Designing a minibinder against a bacterial DUF4398 domain-containing protein

The target is a bacterial DUF4398 domain-containing protein, or possibly one domain of it.

Target sequence: MILIILLFLLFGREKPPTQELANAEKAVAEAKEKEADVYAQDLFSKAEDSLKRAKNLNQEKKYKEAKKAAEETVTLAREAMTQGESNKAKMKAEIEQMIPEVRKKIDELKTLLGKSSRQMGPQERKELQTLIQKWEDELNGIEGMVKDGKIRQAYDQLVSLKKEVDTRYERSVPSPEERKGIK

Starting binder: SLSPEEIKKIIMEILFEMAEINFKILEEIDKRGLKGKKAEKVKKAAMIEIDIANKLLKILRDQ

Nothing here is measured in a lab: the structures and the effect of every substitution are computer predictions.

1. What does F23R do to the starting design, our first reference? The binder's Phe23, on helix 1, rests against Thr82, Glu85 and Ser86 of the target. Prediction: The substitution is harmful and is dropped. The variant cannot be placed reliably on the target, so its contacts are unknown. Arginine could in principle pair with Glu85, but it may be too long for this spot.

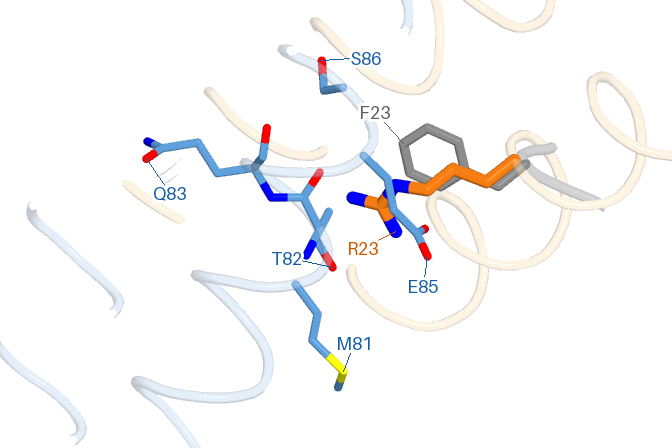
F23R overlaid on the reference pose, with the old side chain in gray, the new one in orange and target residues, including Thr82, Glu85 and Ser86, in blue. Each close-up shows one of several predicted models, with close polar atoms joined by dashes; the text goes by what most predictions agree on, which may be fewer bonds.

2. How does F23L fare, replacing the same ring beside the target's Thr82, Glu85 and Ser86? Prediction: Leucine is helpful, and this design becomes the reference. Leu23 keeps the contacts with Thr82 and Glu85. Elsewhere, binder Glu20 gains a salt bridge to target Arg78, and binder Leu57 meets target Glu79. A smaller side chain may let the neighboring residues settle closer to the target.

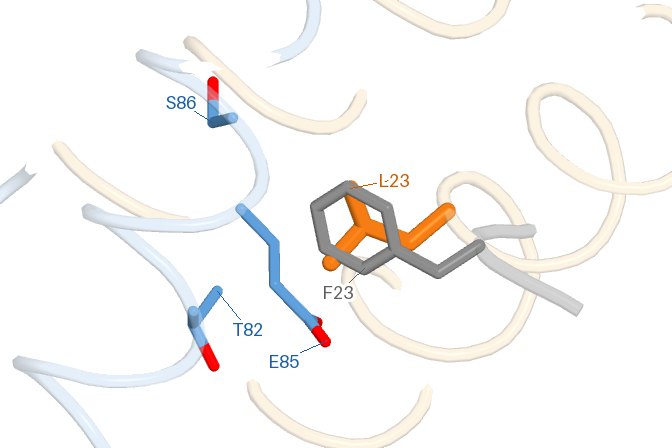
F23L beside target residues Thr82, Glu85 and Ser86.

3. What happens with E13S/D30W/D51N/R61L? Glu13 and Asp30 on binder helix 1 form salt bridges with the target's Arg78 and Lys92, while Asp51 and Arg61 on helix 2 pair with its Lys90 and Glu79. Prediction: The set is very harmful and is discarded. No dependable binding arrangement emerges. Removing four charge pairs at once is a plausible cause, though their individual shares cannot be separated.

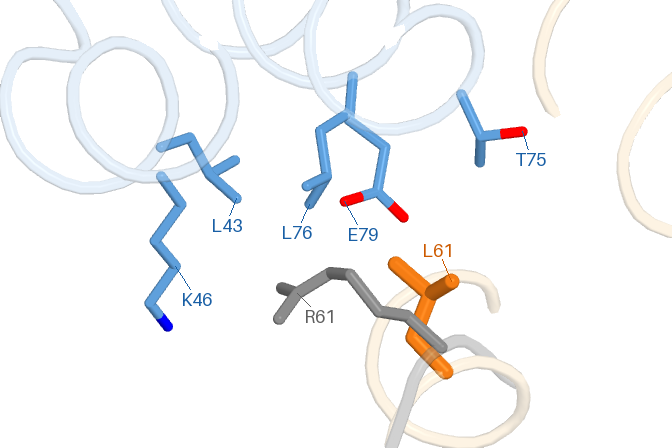
R61L overlaid on the reference pose, near target residues Leu43, Lys46 and Glu79.

4. What is the effect of A19V/I50N/N54F? Ala19 on binder helix 1 only grazes target Thr82. On helix 2, Ile50 brushes target Ser86, and Asn54 lightly meets target Thr82, Gln83 and Ser86. Prediction: Together they are helpful, and all three enter the reference. Val19 now sits against Thr82 and Phe54 covers Thr82, Gln83 and Ser86, while Asn50 stays marginal. Binder Leu23 also reaches Ser86, although Leu57 leaves target Glu79. The larger nonpolar side chains probably fill spare room around Thr82.

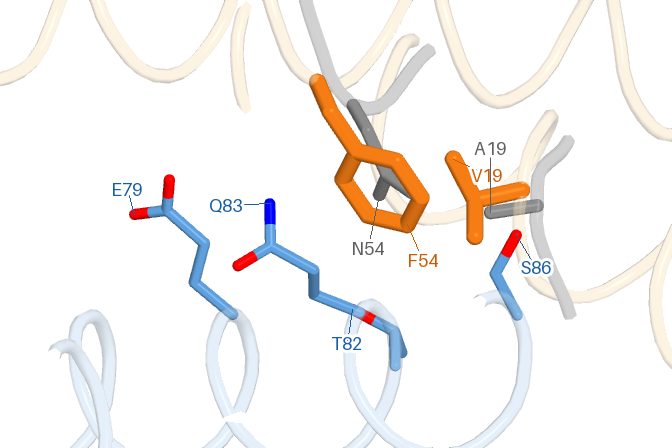
N54F and A19V with target residues Glu79, Thr82, Gln83 and Ser86.

5. Where does L23H lead? The binder's Leu23 currently lies against target Thr82, Glu85 and Ser86. Prediction: Histidine is strongly harmful, so leucine stays. His23 touches the same three residues and adds hydrogen bonds to Glu85 and the Ser86 backbone, but binder Glu20 loses its salt bridge to target Arg78. That bridge is also absent with Phe23, which suggests that a ring here disturbs the fit nearby.

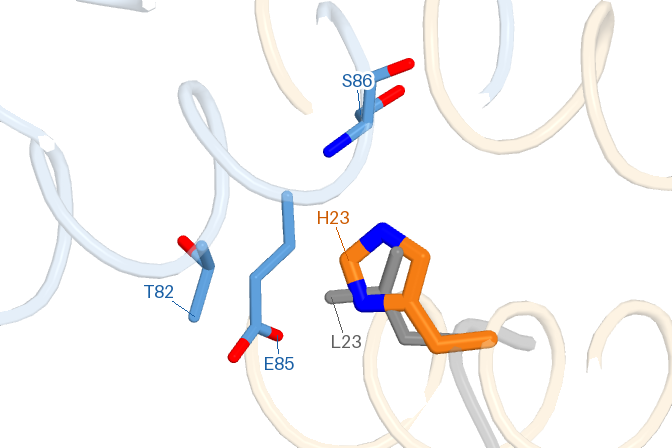
L23H among target residues Thr82, Glu85 and Ser86.

6. What comes of E13Q/E17R/V19P, all on binder helix 1? Glu13 pairs with target Arg78, Glu17 skims that same arginine, and Val19 leans on target Thr82. Prediction: This round is very harmful, and nothing is kept. Gln13 and Arg17 make no lasting contact, and Pro19 hardly reaches Thr82. The binder's Glu20 and Asp30 also lose their salt bridges, though its Asp62 gains one with target Lys46. Proline may distort the helix, and the loss of negative charge near Arg78 could add to the cost.

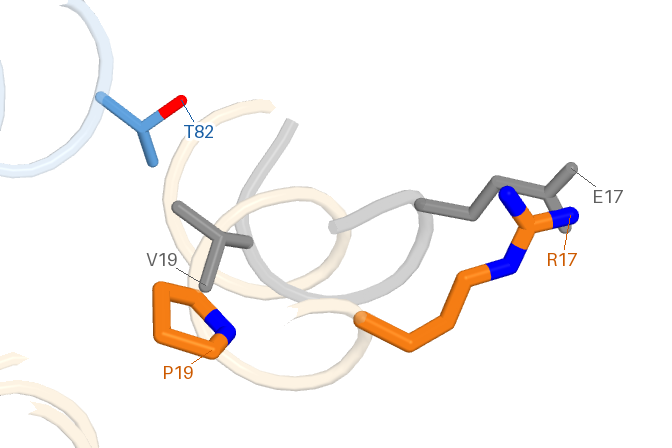
V19P and E17R with target residue Thr82.

7. How does the design respond to D51H alone? Asp51, on binder helix 2, forms a salt bridge with target Lys90. Prediction: The change is highly harmful, and Asp51 is retained. His51 finds no stable partner, and binder Met47 loses contact with target Ala89. Mostly uncharged at neutral pH, histidine is probably a poor replacement for an acid facing lysine.

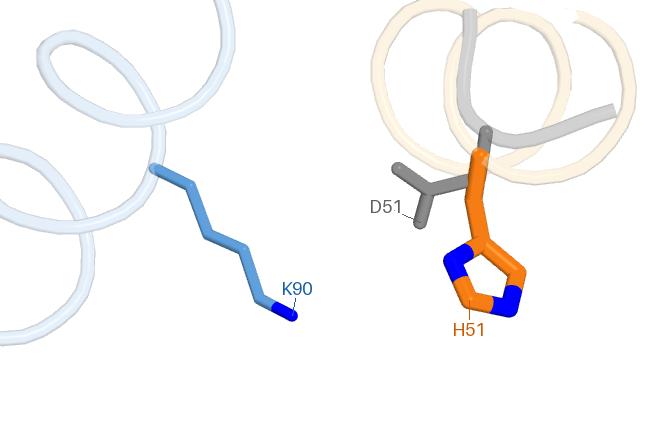
D51H near target residue Lys90.

8. What about D30H/K43R/R61Q? The binder's Asp30 pairs with target Lys92. On helix 2, Lys43 pairs with target Glu96, and Arg61 pairs with target Glu79 while lying near the target's like-charged Lys46. Prediction: The combination is very harmful, leaving the reference unchanged. The variant's position on the target is too uncertain to read contacts from. K43R preserves its charge, so suspicion falls on the two neutralized positions, but neither is tested alone.

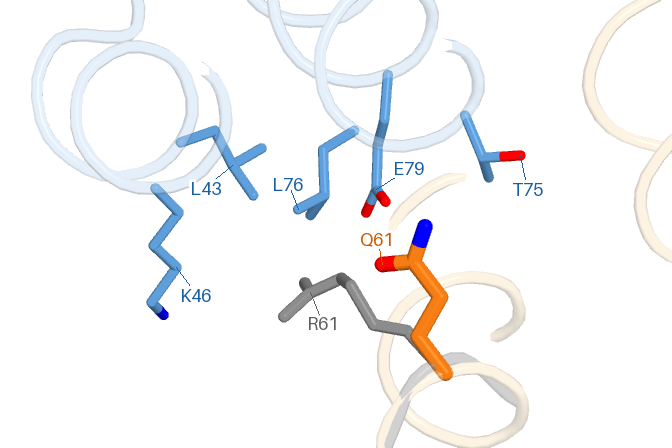
R61Q overlaid on the reference pose, near target residues Lys46, Leu76 and Glu79.

9. What does F54N, a return to the starting residue, do? The binder's Phe54 spans target Thr82, Gln83 and Ser86. Prediction: The reversal is severely harmful, so Phe54 remains. Asn54 offers just a hydrogen bond to Ser86, and binder Leu23 loses its packing against Thr82 and Ser86. This isolates one substitution from round 4 and suggests that the ring's broad surface supports the surrounding interface in a way that one hydrogen bond cannot.

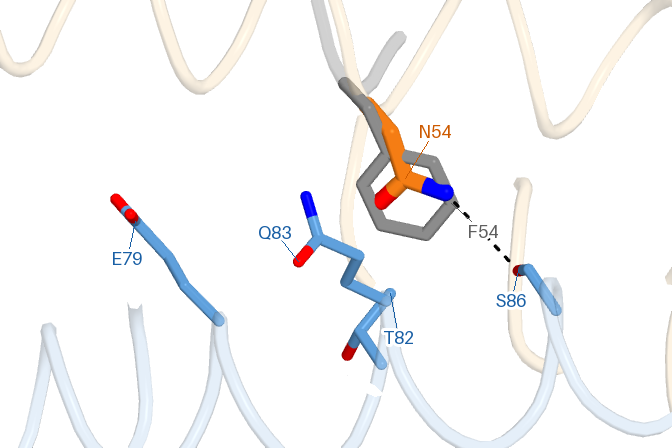
F54N with target residues Glu79, Thr82, Gln83 and Ser86.

10. How does K58R play out? Lys58, on binder helix 2, makes only glancing contact with target Glu79. Prediction: The swap is harmless but brings no clear gain, and it is not carried forward. Arg58 is just as peripheral, although binder Arg61 picks up a contact with target Leu76. With the charge preserved and so little contact, there is probably not much to change.

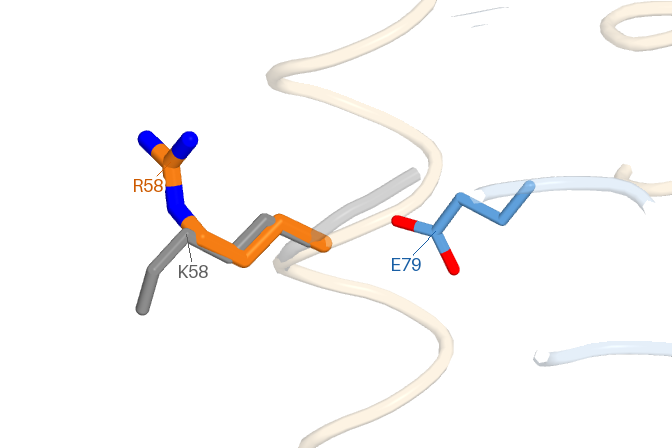
K58R near target residue Glu79.

11. What follows from L23N? The binder's Leu23 still sits against target Thr82, Glu85 and Ser86. Prediction: Asparagine is helpful and joins the reference. Asn23 stays against Glu85 and Ser86 and forms hydrogen bonds to Glu85 and the Thr82 backbone. The binder's Glu20, Leu26 and Asp30 also gain packing against target Thr82, Ala89 and Lys92, respectively. Since histidine makes hydrogen bonds too, the likely advantage is making them with a side chain compact enough to let helix 1 lie close.

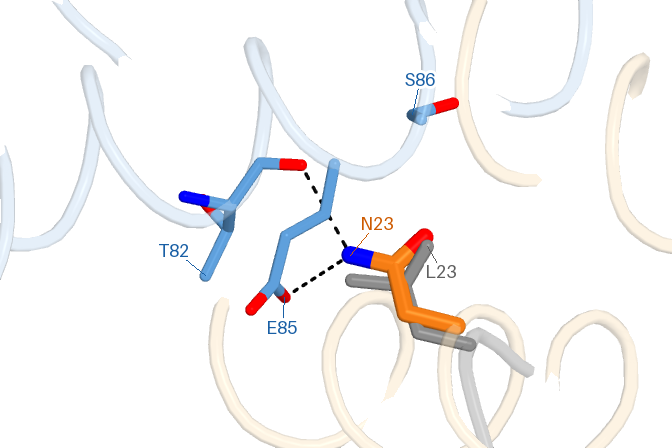
L23N beside target residues Thr82, Glu85 and Ser86.

12. What does E20R/M47F/F54Q bring? Binder Glu20, on helix 1, pairs with target Arg78 and touches Thr82. On helix 2, Met47 lies on target Ala89 and Lys90, and Phe54 covers target Thr82, Gln83 and Ser86. Prediction: The trio is very harmful and is set aside. Phe47 extends its reach to target Ala93, and Gln54 touches Gln83 and hydrogen bonds to Ser86. However, Arg20 cannot pair with Arg78, and binder Asn23 loses its bond to target Glu85. The charge reversal and the missing ring at 54 probably outweigh the additions.

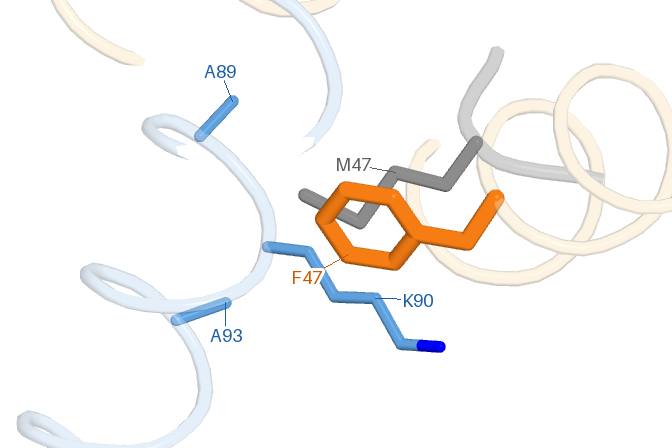
M47F with target residues Ala89, Lys90 and Ala93.

13. How does E17I/M47L/I48F/D62E compare? Binder Glu17 grazes target Arg78, and Met47 contacts target Ala89 and Lys90. Ile48 and Asp62, on binder helix 2, have no consistent partner on the target. Prediction: The group is helpful, and all four substitutions pass into the reference. Ile17 still only grazes Arg78, Leu47 keeps Lys90 alone, and Phe48 and Glu62 remain unengaged. Binder Asp51 even loses its salt bridge to Lys90. The contacts do not explain this gain.

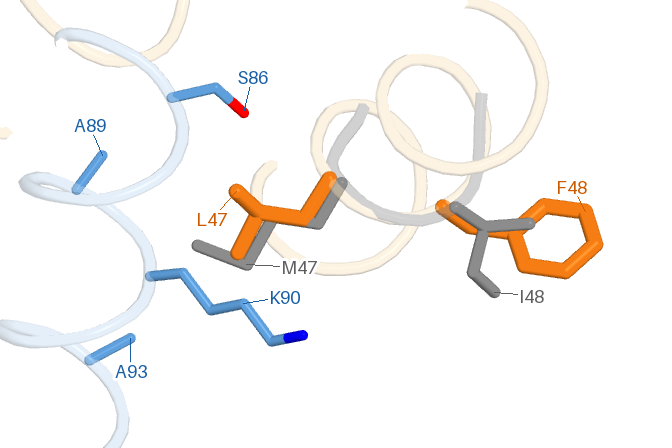
M47L and I48F with target residues Ser86, Ala89, Lys90 and Ala93.

14. What happens under E13A/N23Q/L47V/F54I? Binder Glu13 pairs with target Arg78, and Asn23 hydrogen bonds to target Thr82 and Glu85. Binder Leu47 meets target Lys90, and Phe54 covers target Thr82, Gln83 and Ser86. Prediction: These changes are strongly harmful, and the reference stands. No trustworthy model of the complex results. A lost charge, a longer amide and two smaller, beta-branched side chains less suited to a helix could each contribute.

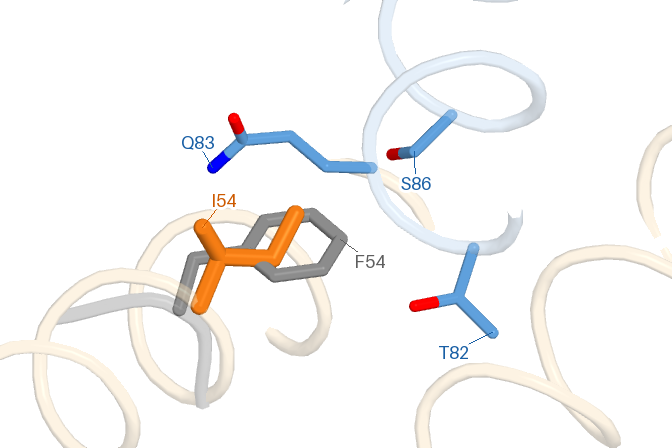
F54I overlaid on the reference pose, beside target residues Thr82, Gln83 and Ser86.

15. What is the result of I11S? Ile11 sits on binder helix 1 without any sustained target contact. Prediction: Serine is harmless, performing about the same, and the reference keeps isoleucine. Ser11 does not engage the target either, while binder Arg61 gains a contact with target Leu76. Position 11 seems to have little bearing on the modelled interface.

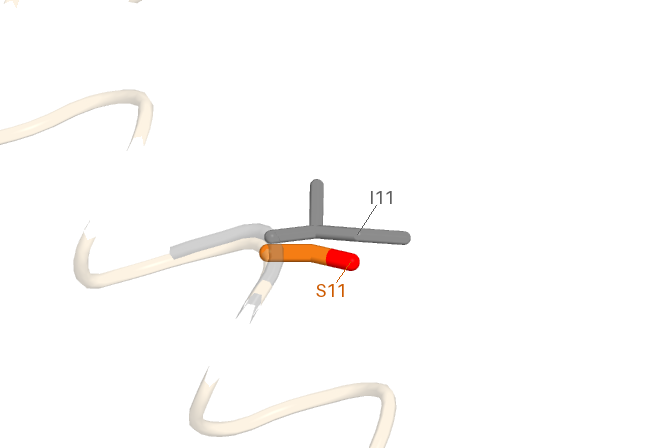
I11S on the binder, with no target residue close enough to be drawn.

16. Where does E20Q/N23L/F54L/E62D take the design? Binder Glu20 contacts target Arg78 and Thr82, Asn23 bonds to target Thr82 and Glu85, and Phe54 lies across target Thr82, Gln83 and Ser86. Binder Glu62 has no regular partner. Prediction: The set is harmful and is not adopted. Gln20 trades the Arg78 salt bridge for a hydrogen bond to Glu85, Leu23 merely rests on Glu85, Leu54 misses Ser86, and Asp62 stays free. Undoing round 11 probably accounts for part of the decline.

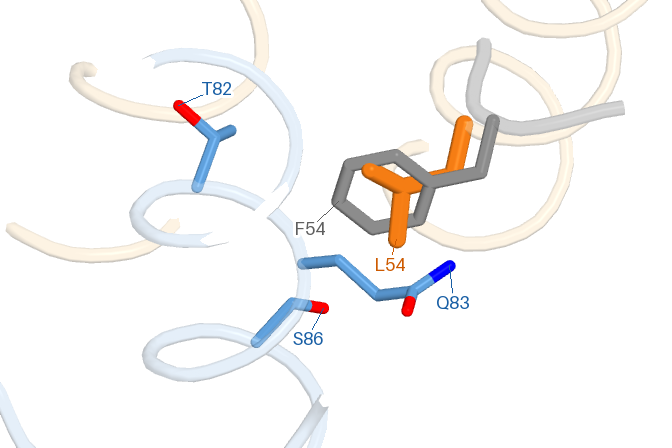
F54L beside target residues Thr82, Gln83 and Ser86.

17. What does F16L/D30K/L47S/F54D do? On binder helix 1, Phe16 lies over target Thr75, Arg78 and Glu79, and Asp30 pairs with target Lys92. On helix 2, Leu47 touches target Lys90, and Phe54 spans target Thr82, Gln83 and Ser86. Prediction: The outcome is very harmful, and none of the four is kept. The binder has no reliable placement. Likely causes are the loss of nonpolar surface at three positions and a new lysine facing the positive Lys92.

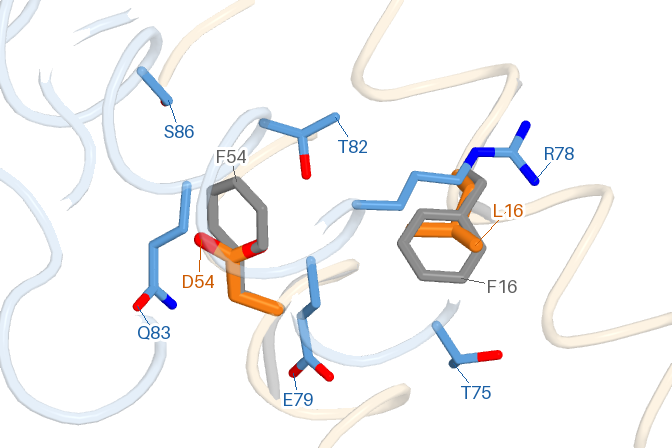
F16L and F54D overlaid on the reference pose, with target residues Thr75, Arg78, Glu79, Thr82, Gln83 and Ser86.

The best design is the reference from round 13, predicted to be far better than the start and to have a confidently modelled interface. It carries E17I/A19V/F23N/M47L/I48F/I50N/N54F/D62E.

Final binder: SLSPEEIKKIIMEILFIMVEINNKILEEIDKRGLKGKKAEKVKKAALFENDIAFKLLKILREQ

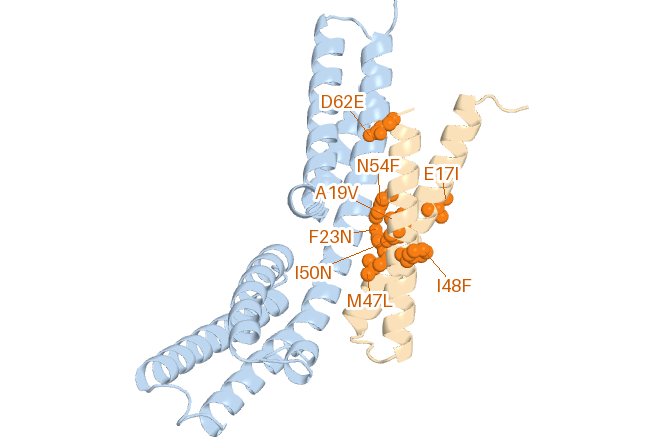
The final complex, with the target in pale blue, the binder in pale orange and side chains that differ from the start as orange spheres.

Against this target, the predictions favor close packing around its Thr82 and Ser86. The clearest support is for phenylalanine at binder position 54 and a compact residue at 23, ideally a hydrogen-bonding asparagine, with leucine next. The binder's Phe16, Val19, Leu26 and Leu47 extend the nonpolar contact, and its Asn50 hydrogen bonds to target Ser86, although none of these is tested alone.

Around that center, the predictions favor complementary charges: binder Glu13 and Glu20 for target Arg78, Asp30 for target Lys92, Lys43 for target Glu96, and Arg61 for target Glu79. That evidence comes from combined substitutions. Binder Asp51 also looks worth keeping, even though its salt bridge is absent from the final model.

They argue against rings or long side chains at binder position 23, polar residues at 54, and probably proline within helix 1 or the removal or reversal of paired charges. An added hydrogen bond appears to pay only when the surrounding fit survives.